This site on galactose mutarotase from Euechinoidea poses a double chemical problem. Its strands offer backbone groups that need hydrogen-bond partners, while its side chains mix greasy surfaces with charges, and a 68-residue minibinder has to accommodate both. All structures and outcomes here are computed, not measured.

Target sequence: MPQQPKNHVEQVCLARRLESSVTVNLLGAAVTSLTMNGVERLFLSKSTVLNNKTPIRSGIPVLLSEDPEHAFFRTSQWILVEQNKYPNGDVNASFVLEDNENTRKQWDQKFKATLKISLKKKEITFDYIIENKDSKPFTCAPMLQNHFLVDDVTNTSVLGLQDADSSDEVNGFF

Starting binder: MLTALLLDLKNGSKAKISLSADNKKREIVLDNGVFEYSSKKKKVKFSIKEIILVKDPVKLTFKIIFED

Co-folded model of the target and the binder:
Amino acid sequence: MPQQPKNHVEQVCLARRLESSVTVNLLGAAVTSLTMNGVERLFLSKSTVLNNKTPIRSGIPVLLSEDPEHAFFRTSQWILVEQNKYPNGDVNASFVLEDNENTRKQWDQKFKATLKISLKKKEITFDYIIENKDSKPFTCAPMLQNHFLVDDVTNTSVLGLQDADSSDEVNGFF
Amino acid sequence: MLTALLLDLKNGSKAKISLSADNKKREIVLDNGVFEYSSKKKKVKFSIKEIILVKDPVKLTFKIIFED
Repeated sequence: MPQQPKNHVEQVCLARRLESSVTVNLLGAAVTSLTMNGVERLFLSKSTVLNNKTPIRSGIPVLLSEDPEHAFFRTSQWILVEQNKYPNGDVNASFVLEDNENTRKQWDQKFKATLKISLKKKEITFDYIIENKDSKPFTCAPMLQNHFLVDDVTNTSVLGLQDADSSDEVNGFF
Repeated sequence: MLTALLLDLKNGSKAKISLSADNKKREIVLDNGVFEYSSKKKKVKFSIKEIILVKDPVKLTFKIIFED
């Protein structure tokens, strides 16, 4: 294996037994791989560049909003602060981004964002915690952009809402 | 043709998604939150999105269940 560059991108992999795993890139806390029961579930663009600078725009990007002043969420280094593995094989980890001099230049706000990822036998859970560390309230539109891998979108369908009691309905093209 | 639809799953509703991946039918369930849907060639995107005002700590929980 050739020697990696000095700016090697750090990734965290949570493995549940031998068949499931989730890989988190610390740049933006973007999920770049999710293997469930032996199957890769995420689409990762071939144009993806794994360096310490370029935001990852497929897999599951994590956003505070789509406003350009919040774009630093995807180009900031998040820190792994907790990782647990349980006897039944379940795993979780927590990643934190806090404001710093660079983020405050782009968005003058003190904050703490935590993303907890929990991987179980049939599911993955994201707990996205946003704390206002400033005296002024702020508005955001937190977003996880799940890109699922498919063979052909024409074979993809949304089968309506289970136990639906909402006035909204989702339809896809099939 | 649909460009985007809103799923409101905060009341315990679930959206079941059927995908064709690796030549197999895969089923997933999206639980909790508000989802926007779009599709393109080799991917299906569900964006979890909720506009919030942050004064005290806010926790948003999103779940993806794989039923294949």

Each design edits the running best, initially the starting binder.

## Design 1

In Leu2Phe+Phe66Leu, the original Leu2 touches target Phe173, while Phe66 lies against target Leu34, Met36 and Arg41. The thing to know is that predicted binding weakens greatly, so the pair is dropped. No reliable pose emerges; perhaps leucine cannot fill the ring's place, though either edit could be responsible.

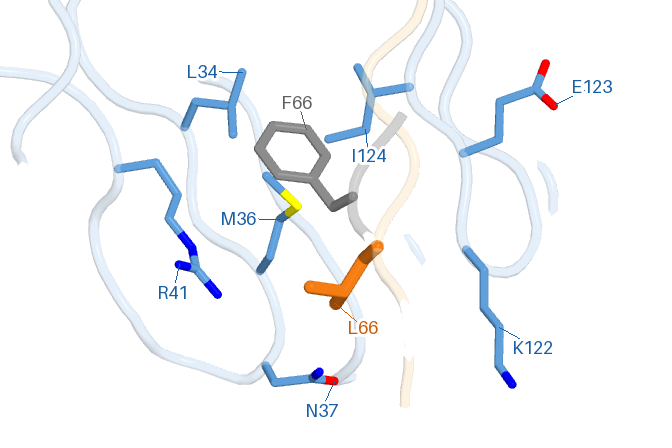
Phe66Leu near target Leu34, Met36 and Arg41, with the old side chain gray, the new orange and target residues blue. Only one of the repeated predictions is pictured each time, with dashes for its possible hydrogen bonds; the text goes by what most predictions agree on, which may be fewer bonds.

## Design 2

Val44Trp+Ile51Leu replaces a strand valine touching target Val150 and Thr156, and an isoleucine grazing target Thr139. The modelled complex holds about as before, and neither edit is kept. Trp44 retains the backbone bond to target Phe148 but loses valine's packing, so its bulk apparently buys nothing.

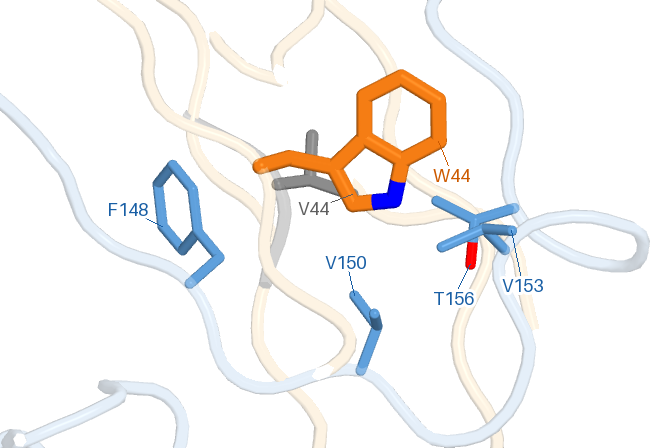
Val44Trp beside target Phe148, Val150 and Thr156.

## Design 3

Before Ser20Phe+Lys49Ile, Ser20 pairs its backbone with target Asp151, and Lys49 forms a salt bridge with target Glu66. The pair seems neutral for predicted binding and is set aside. In a different pose, Phe20 meets target Phe43 and His147, possibly offsetting the lost bridge.

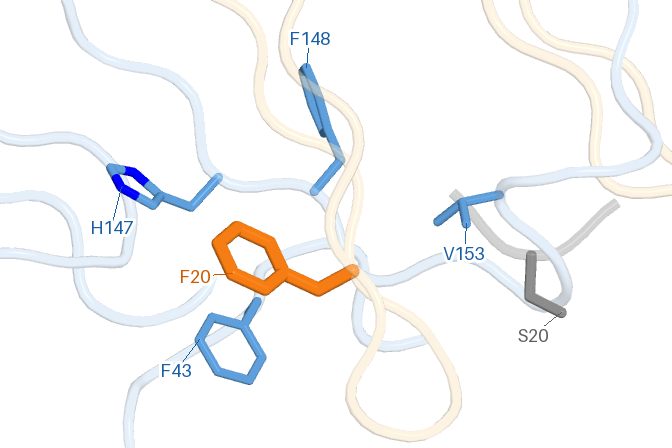
Ser20Phe near target Phe43, His147 and Phe148.

## Design 4

Leu53Ile+Leu60Phe alters leucines resting on target Pro137 and Pro142, respectively. The variant is predicted to perform on par with the running best, which stands. Ile53 reaches target Phe138 and Cys140, and Phe60 adds packing against target Tyr128, but the pose differs and these contacts bring no evident net gain.

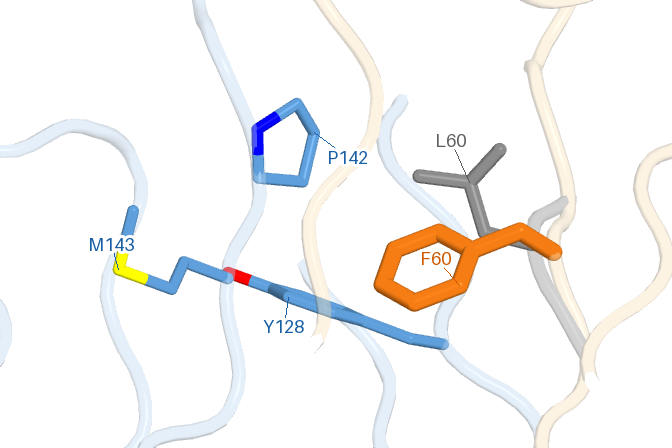
Leu60Phe beside target Tyr128, Pro142 and Met143.

## Design 5

Ala4Thr+Glu50Ile changes an alanine with no lasting contact and a strand glutamate whose backbone pairs with target Pro142. Together they strengthen the predicted interaction and are carried forward. Thr4 only brushes target Leu161, and Ile50 target Cys140 to Pro142, but a shift brings binder Leu7 onto target Phe148. Removing a charge beside a nonpolar patch may help.

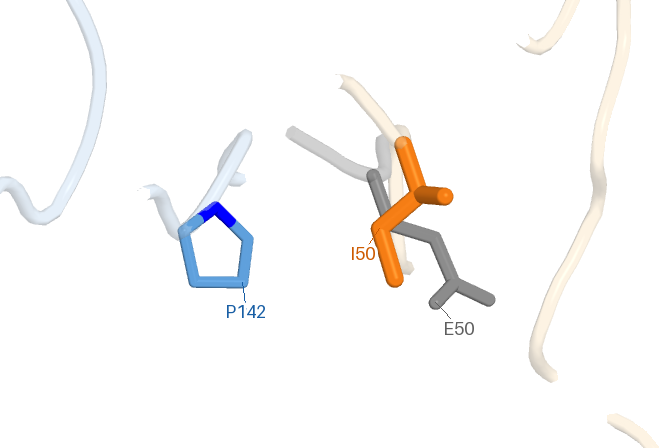
Glu50Ile beside target Pro142.

## Design 6

In Asp8Asn+Ile17Thr, the aspartate shares a backbone bond with target Ser157, and the isoleucine leans on target Phe148. Owing to these edits, the modelled complex weakens sharply, and both are discarded. There is no dependable pose to inspect, but a smaller, more polar threonine plausibly covers that ring poorly.

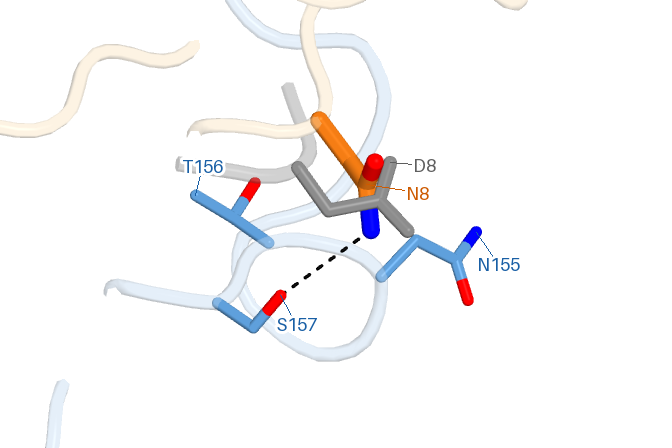
Asp8Asn near target Asn155, Thr156 and Ser157.

## Design 7

Arg26Thr+Phe66Asn replaces a loop arginine touching target Glu169 and the ring lying on target Leu34 and Met36. This seems to hurt predicted binding badly and is not retained. The binder finds no convincing placement. Both pairs that remove Phe66 end this way, which suggests, without isolating it, that the ring is an anchor.

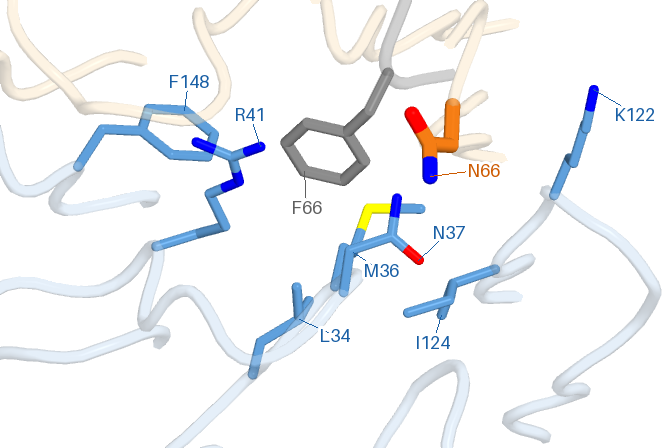
Phe66Asn near target Leu34, Met36 and Arg41.

## Design 8

Ser39Pro+Val44Leu edits a loop serine without a stable partner and the valine on target Val150 and Thr156. The variant is predicted to outperform the running best and replaces it. Leu44 keeps target Val150 and the backbone bond to target Phe148, while Pro39 stays free. Leucine may fit the shifted pose better, or proline may stiffen the loop.

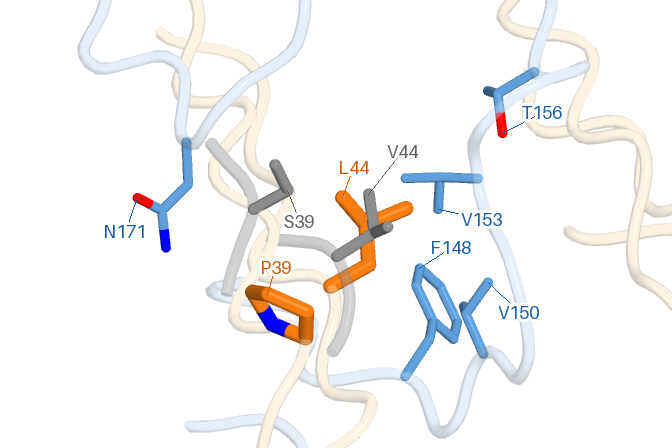
Val44Leu and Ser39Pro with target Phe148, Val150 and Thr156.

## Design 9

Before Tyr37Phe+Val54Pro, Tyr37 hydrogen-bonds to the backbone of target Val150 and Asp151, while Val54 touches target Ile130 and pairs with target Phe138. The combination weakens the predicted interaction and is dropped. Phe37 merely skims target Ser157, and Pro54 moves to target Ser135, Lys136 and Pro137. Each edit removes a hydrogen-bond donor, so either could be costly.

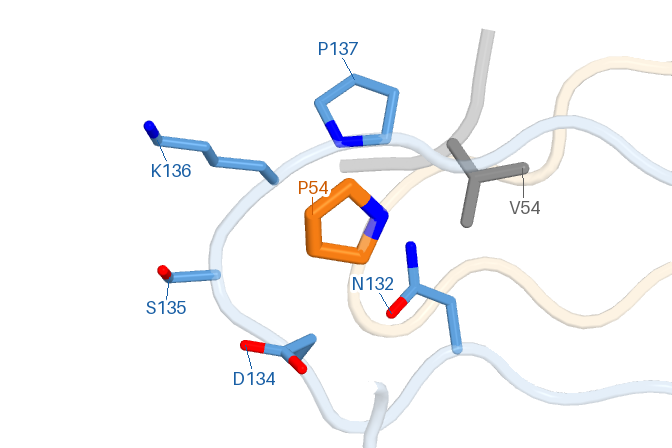
Val54Pro near target Ser135, Lys136 and Pro137.

## Design 10

Ile50Gln+Ile64Lys replaces two strand isoleucines, the first on target Pro142, the second on target Ile124 and Phe148. With these edits the computed complex becomes much weaker, so neither stays. Gln50 moves to target Thr139. Lys64 hydrogen-bonds to target Asn146, probably too little repayment for putting a charge among hydrophobic side chains.

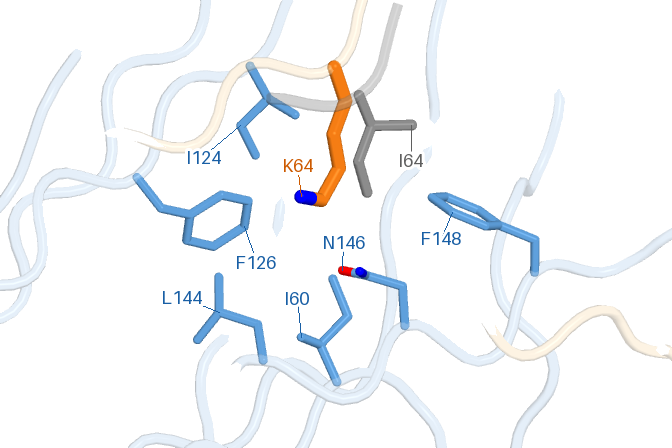
Ile64Lys among target Ile124, Phe126, Asn146 and Phe148.

## Design 11

Val54Pro now comes alone, replacing the loop valine on target Ile130 and Phe138. It seems to help predicted binding and is kept. Pro54 lies along target Asp134 to Pro137, and binder residue 42 takes over the backbone pairing with target Phe148 from Leu44. Proline may favor this new strand register. The result also points to Tyr37Phe as the liability in design 9.

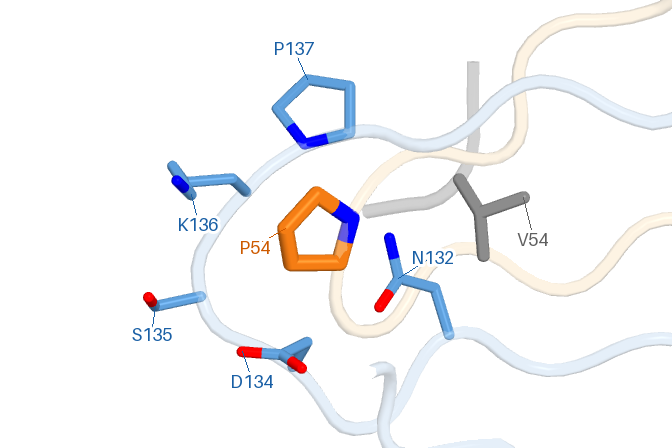
Val54Pro alongside target Asn132 and Asp134 to Pro137.

## Design 12

In Ile50Gln+Val58Ile, Ile50 starts against target Cys140 and Pro142, and Val58 pairs with target Ile130. The variant is predicted to fare far worse than the running best and is discarded. Ile58 preserves its backbone bond, whereas Gln50 hardly reaches the target and the register slips. Lost nonpolar packing at 50 is the likelier cause.

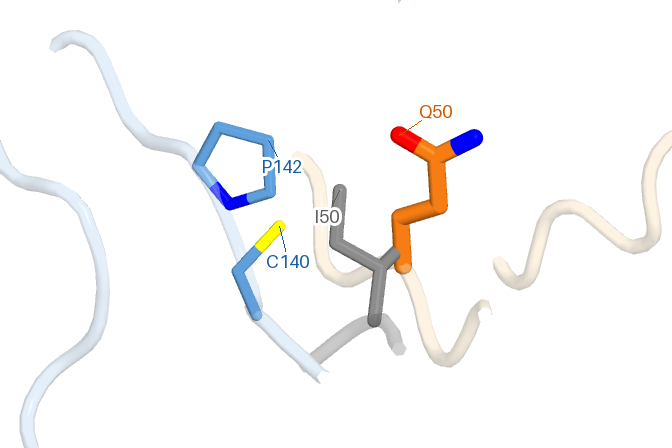
Ile50Gln beside target Cys140 and Pro142.

## Design 13

Glu36Asp shortens a strand residue that has no persistent target contact. It weakens the predicted interaction and is not kept. Asp36 has no partner either, so its contacts do not explain the result; aspartate's lower preference for strands might.

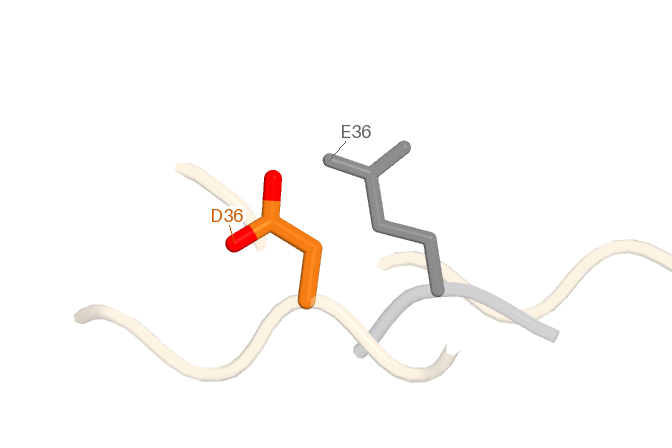
Glu36Asp, with no target residue close enough to draw.

## Design 14

Ile52Leu+Ile64Asn changes one isoleucine nestled among target Ile130, Phe138 and Cys140, and another on target Ile124 and Phe148. Owing to the pair, the modelled complex weakens greatly, and the running best stands. Leu52 keeps most contacts, while Asn64 trades target Phe148 for a hydrogen bond to target Asn146. Polarity at 64 is again suspect.

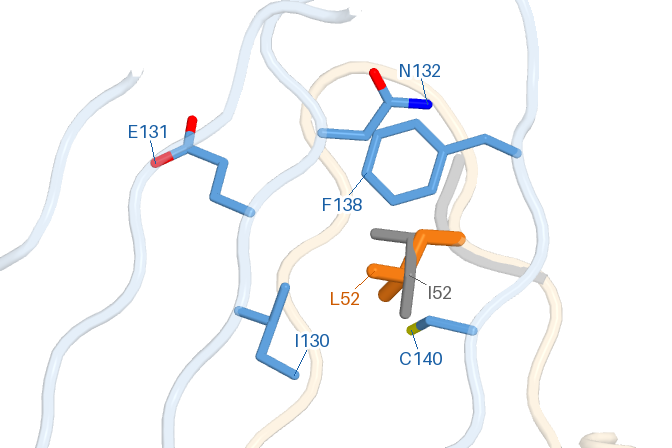
Ile52Leu among target Ile130, Phe138 and Cys140.

## Design 15

Leu9Val trims a strand leucine that rests on target Phe148. It seems to hurt predicted binding, so leucine stays. Val9 loses the ring and only grazes target Arg41, presumably because it is too short.

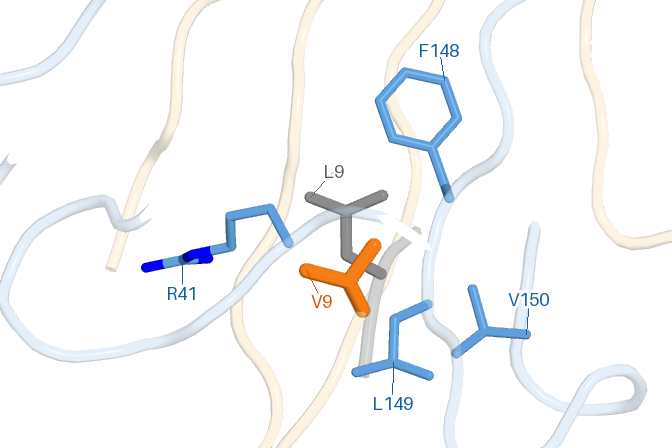
Leu9Val near target Arg41 and Phe148.

## Design 16

Before Lys59Gln+Leu60Asp, the lysine lies across target Asp127 and Ile129, and the leucine touches target Pro142 while pairing with target Tyr128. The variant is predicted to fall far below the running best and is dropped. No trustworthy pose remains. A carboxylate probably suits this nonpolar spot poorly, and losing a positive charge near target Asp127 may add to the cost.

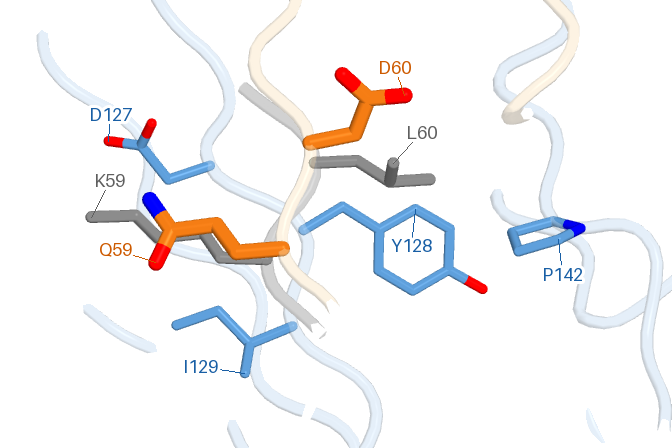
Leu60Asp and Lys59Gln with target Asp127, Tyr128, Ile129 and Pro142.

## Design 17

Asp31Glu+Ile51Thr alters an aspartate touching target Phe174 and an isoleucine skimming target Pro137 to Thr139. The pair strengthens the predicted interaction and is carried forward. Glu31 has no settled contact, while Thr51 hydrogen-bonds to target Thr139. Threonine may help by supplying a polar partner while keeping the branched shape that strands favor.

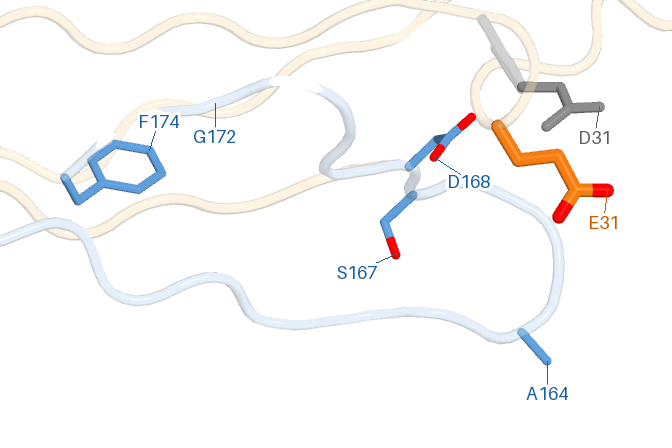
Asp31Glu near target Ser167, Asp168 and Phe174.

## Design 18

In Lys42Ala+Ile50Val, the lysine leans on target Phe43 and the isoleucine on target Pro142. With these edits the computed complex strengthens, and both are kept. Ala42 retains its backbone bond to target Phe148, while binder Lys40 and Lys41 take over target Phe43. Val50 touches both target Cys140 and Pro142. Smaller side chains may let the strands settle closer.

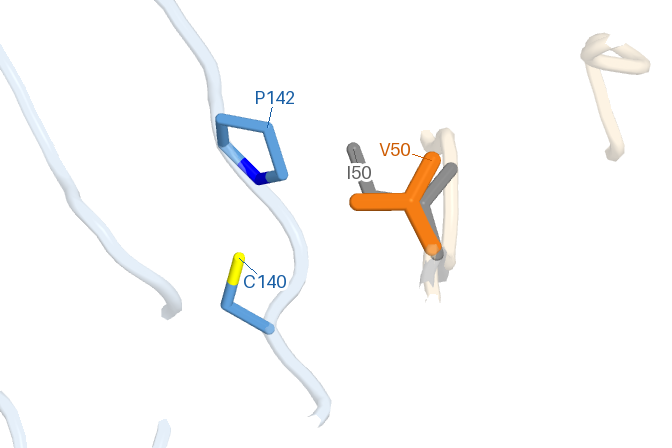
Ile50Val beside target Cys140 and Pro142.

## What the target wants

Design 18 is the overall best, with a confidently modelled interface and far better predicted binding than the start. It carries Ala4Thr+Asp31Glu+Ser39Pro+Lys42Ala+Val44Leu+Glu50Val+Ile51Thr+Val54Pro.

Final binder: MLTTLLLDLKNGSKAKISLSADNKKREIVLENGVFEYSPKKAKLKFSIKVTILPKDPVKLTFKIIFED

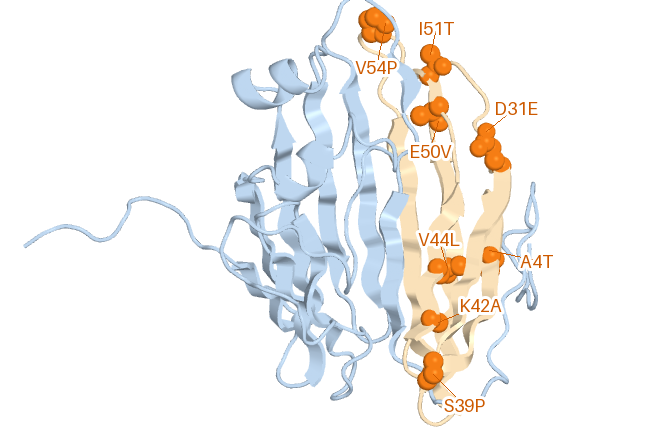
The final complex, with the target pale blue, the binder pale orange and side chains that differ from the start as orange spheres.

The predictions favor a binder that pairs its backbone with the target's strands: binder residues 58 to 66 along target Ile130 to Lys122, binder 50 and 52 with target Cys140 and Phe138, and binder 42 and 44 with target Phe148 and Asn146.

On that framework they favor hydrophobic side chains of suitable reach. Binder Leu9, Ile17, Leu44 and Ile64 surround target Phe148, binder Val50 and Leu60 cover target Pro142, and an aromatic ring at binder 66 meets target Leu34 and Met36. Proline suits the binder's loop at 54, tyrosine is preferred to phenylalanine at 37, and alanine suffices at 42. Polar side chains fit where partners await, as with binder Thr51 at target Thr139 and binder Lys59 at target Asp127.

The predictions argue against shortening binder Leu9 or Glu36. With less certainty, because those edits come in pairs, they also disfavor removing the ring at binder 66 or putting polar or charged groups at binder 17, 50, 60 and 64, even when a new hydrogen bond is on offer.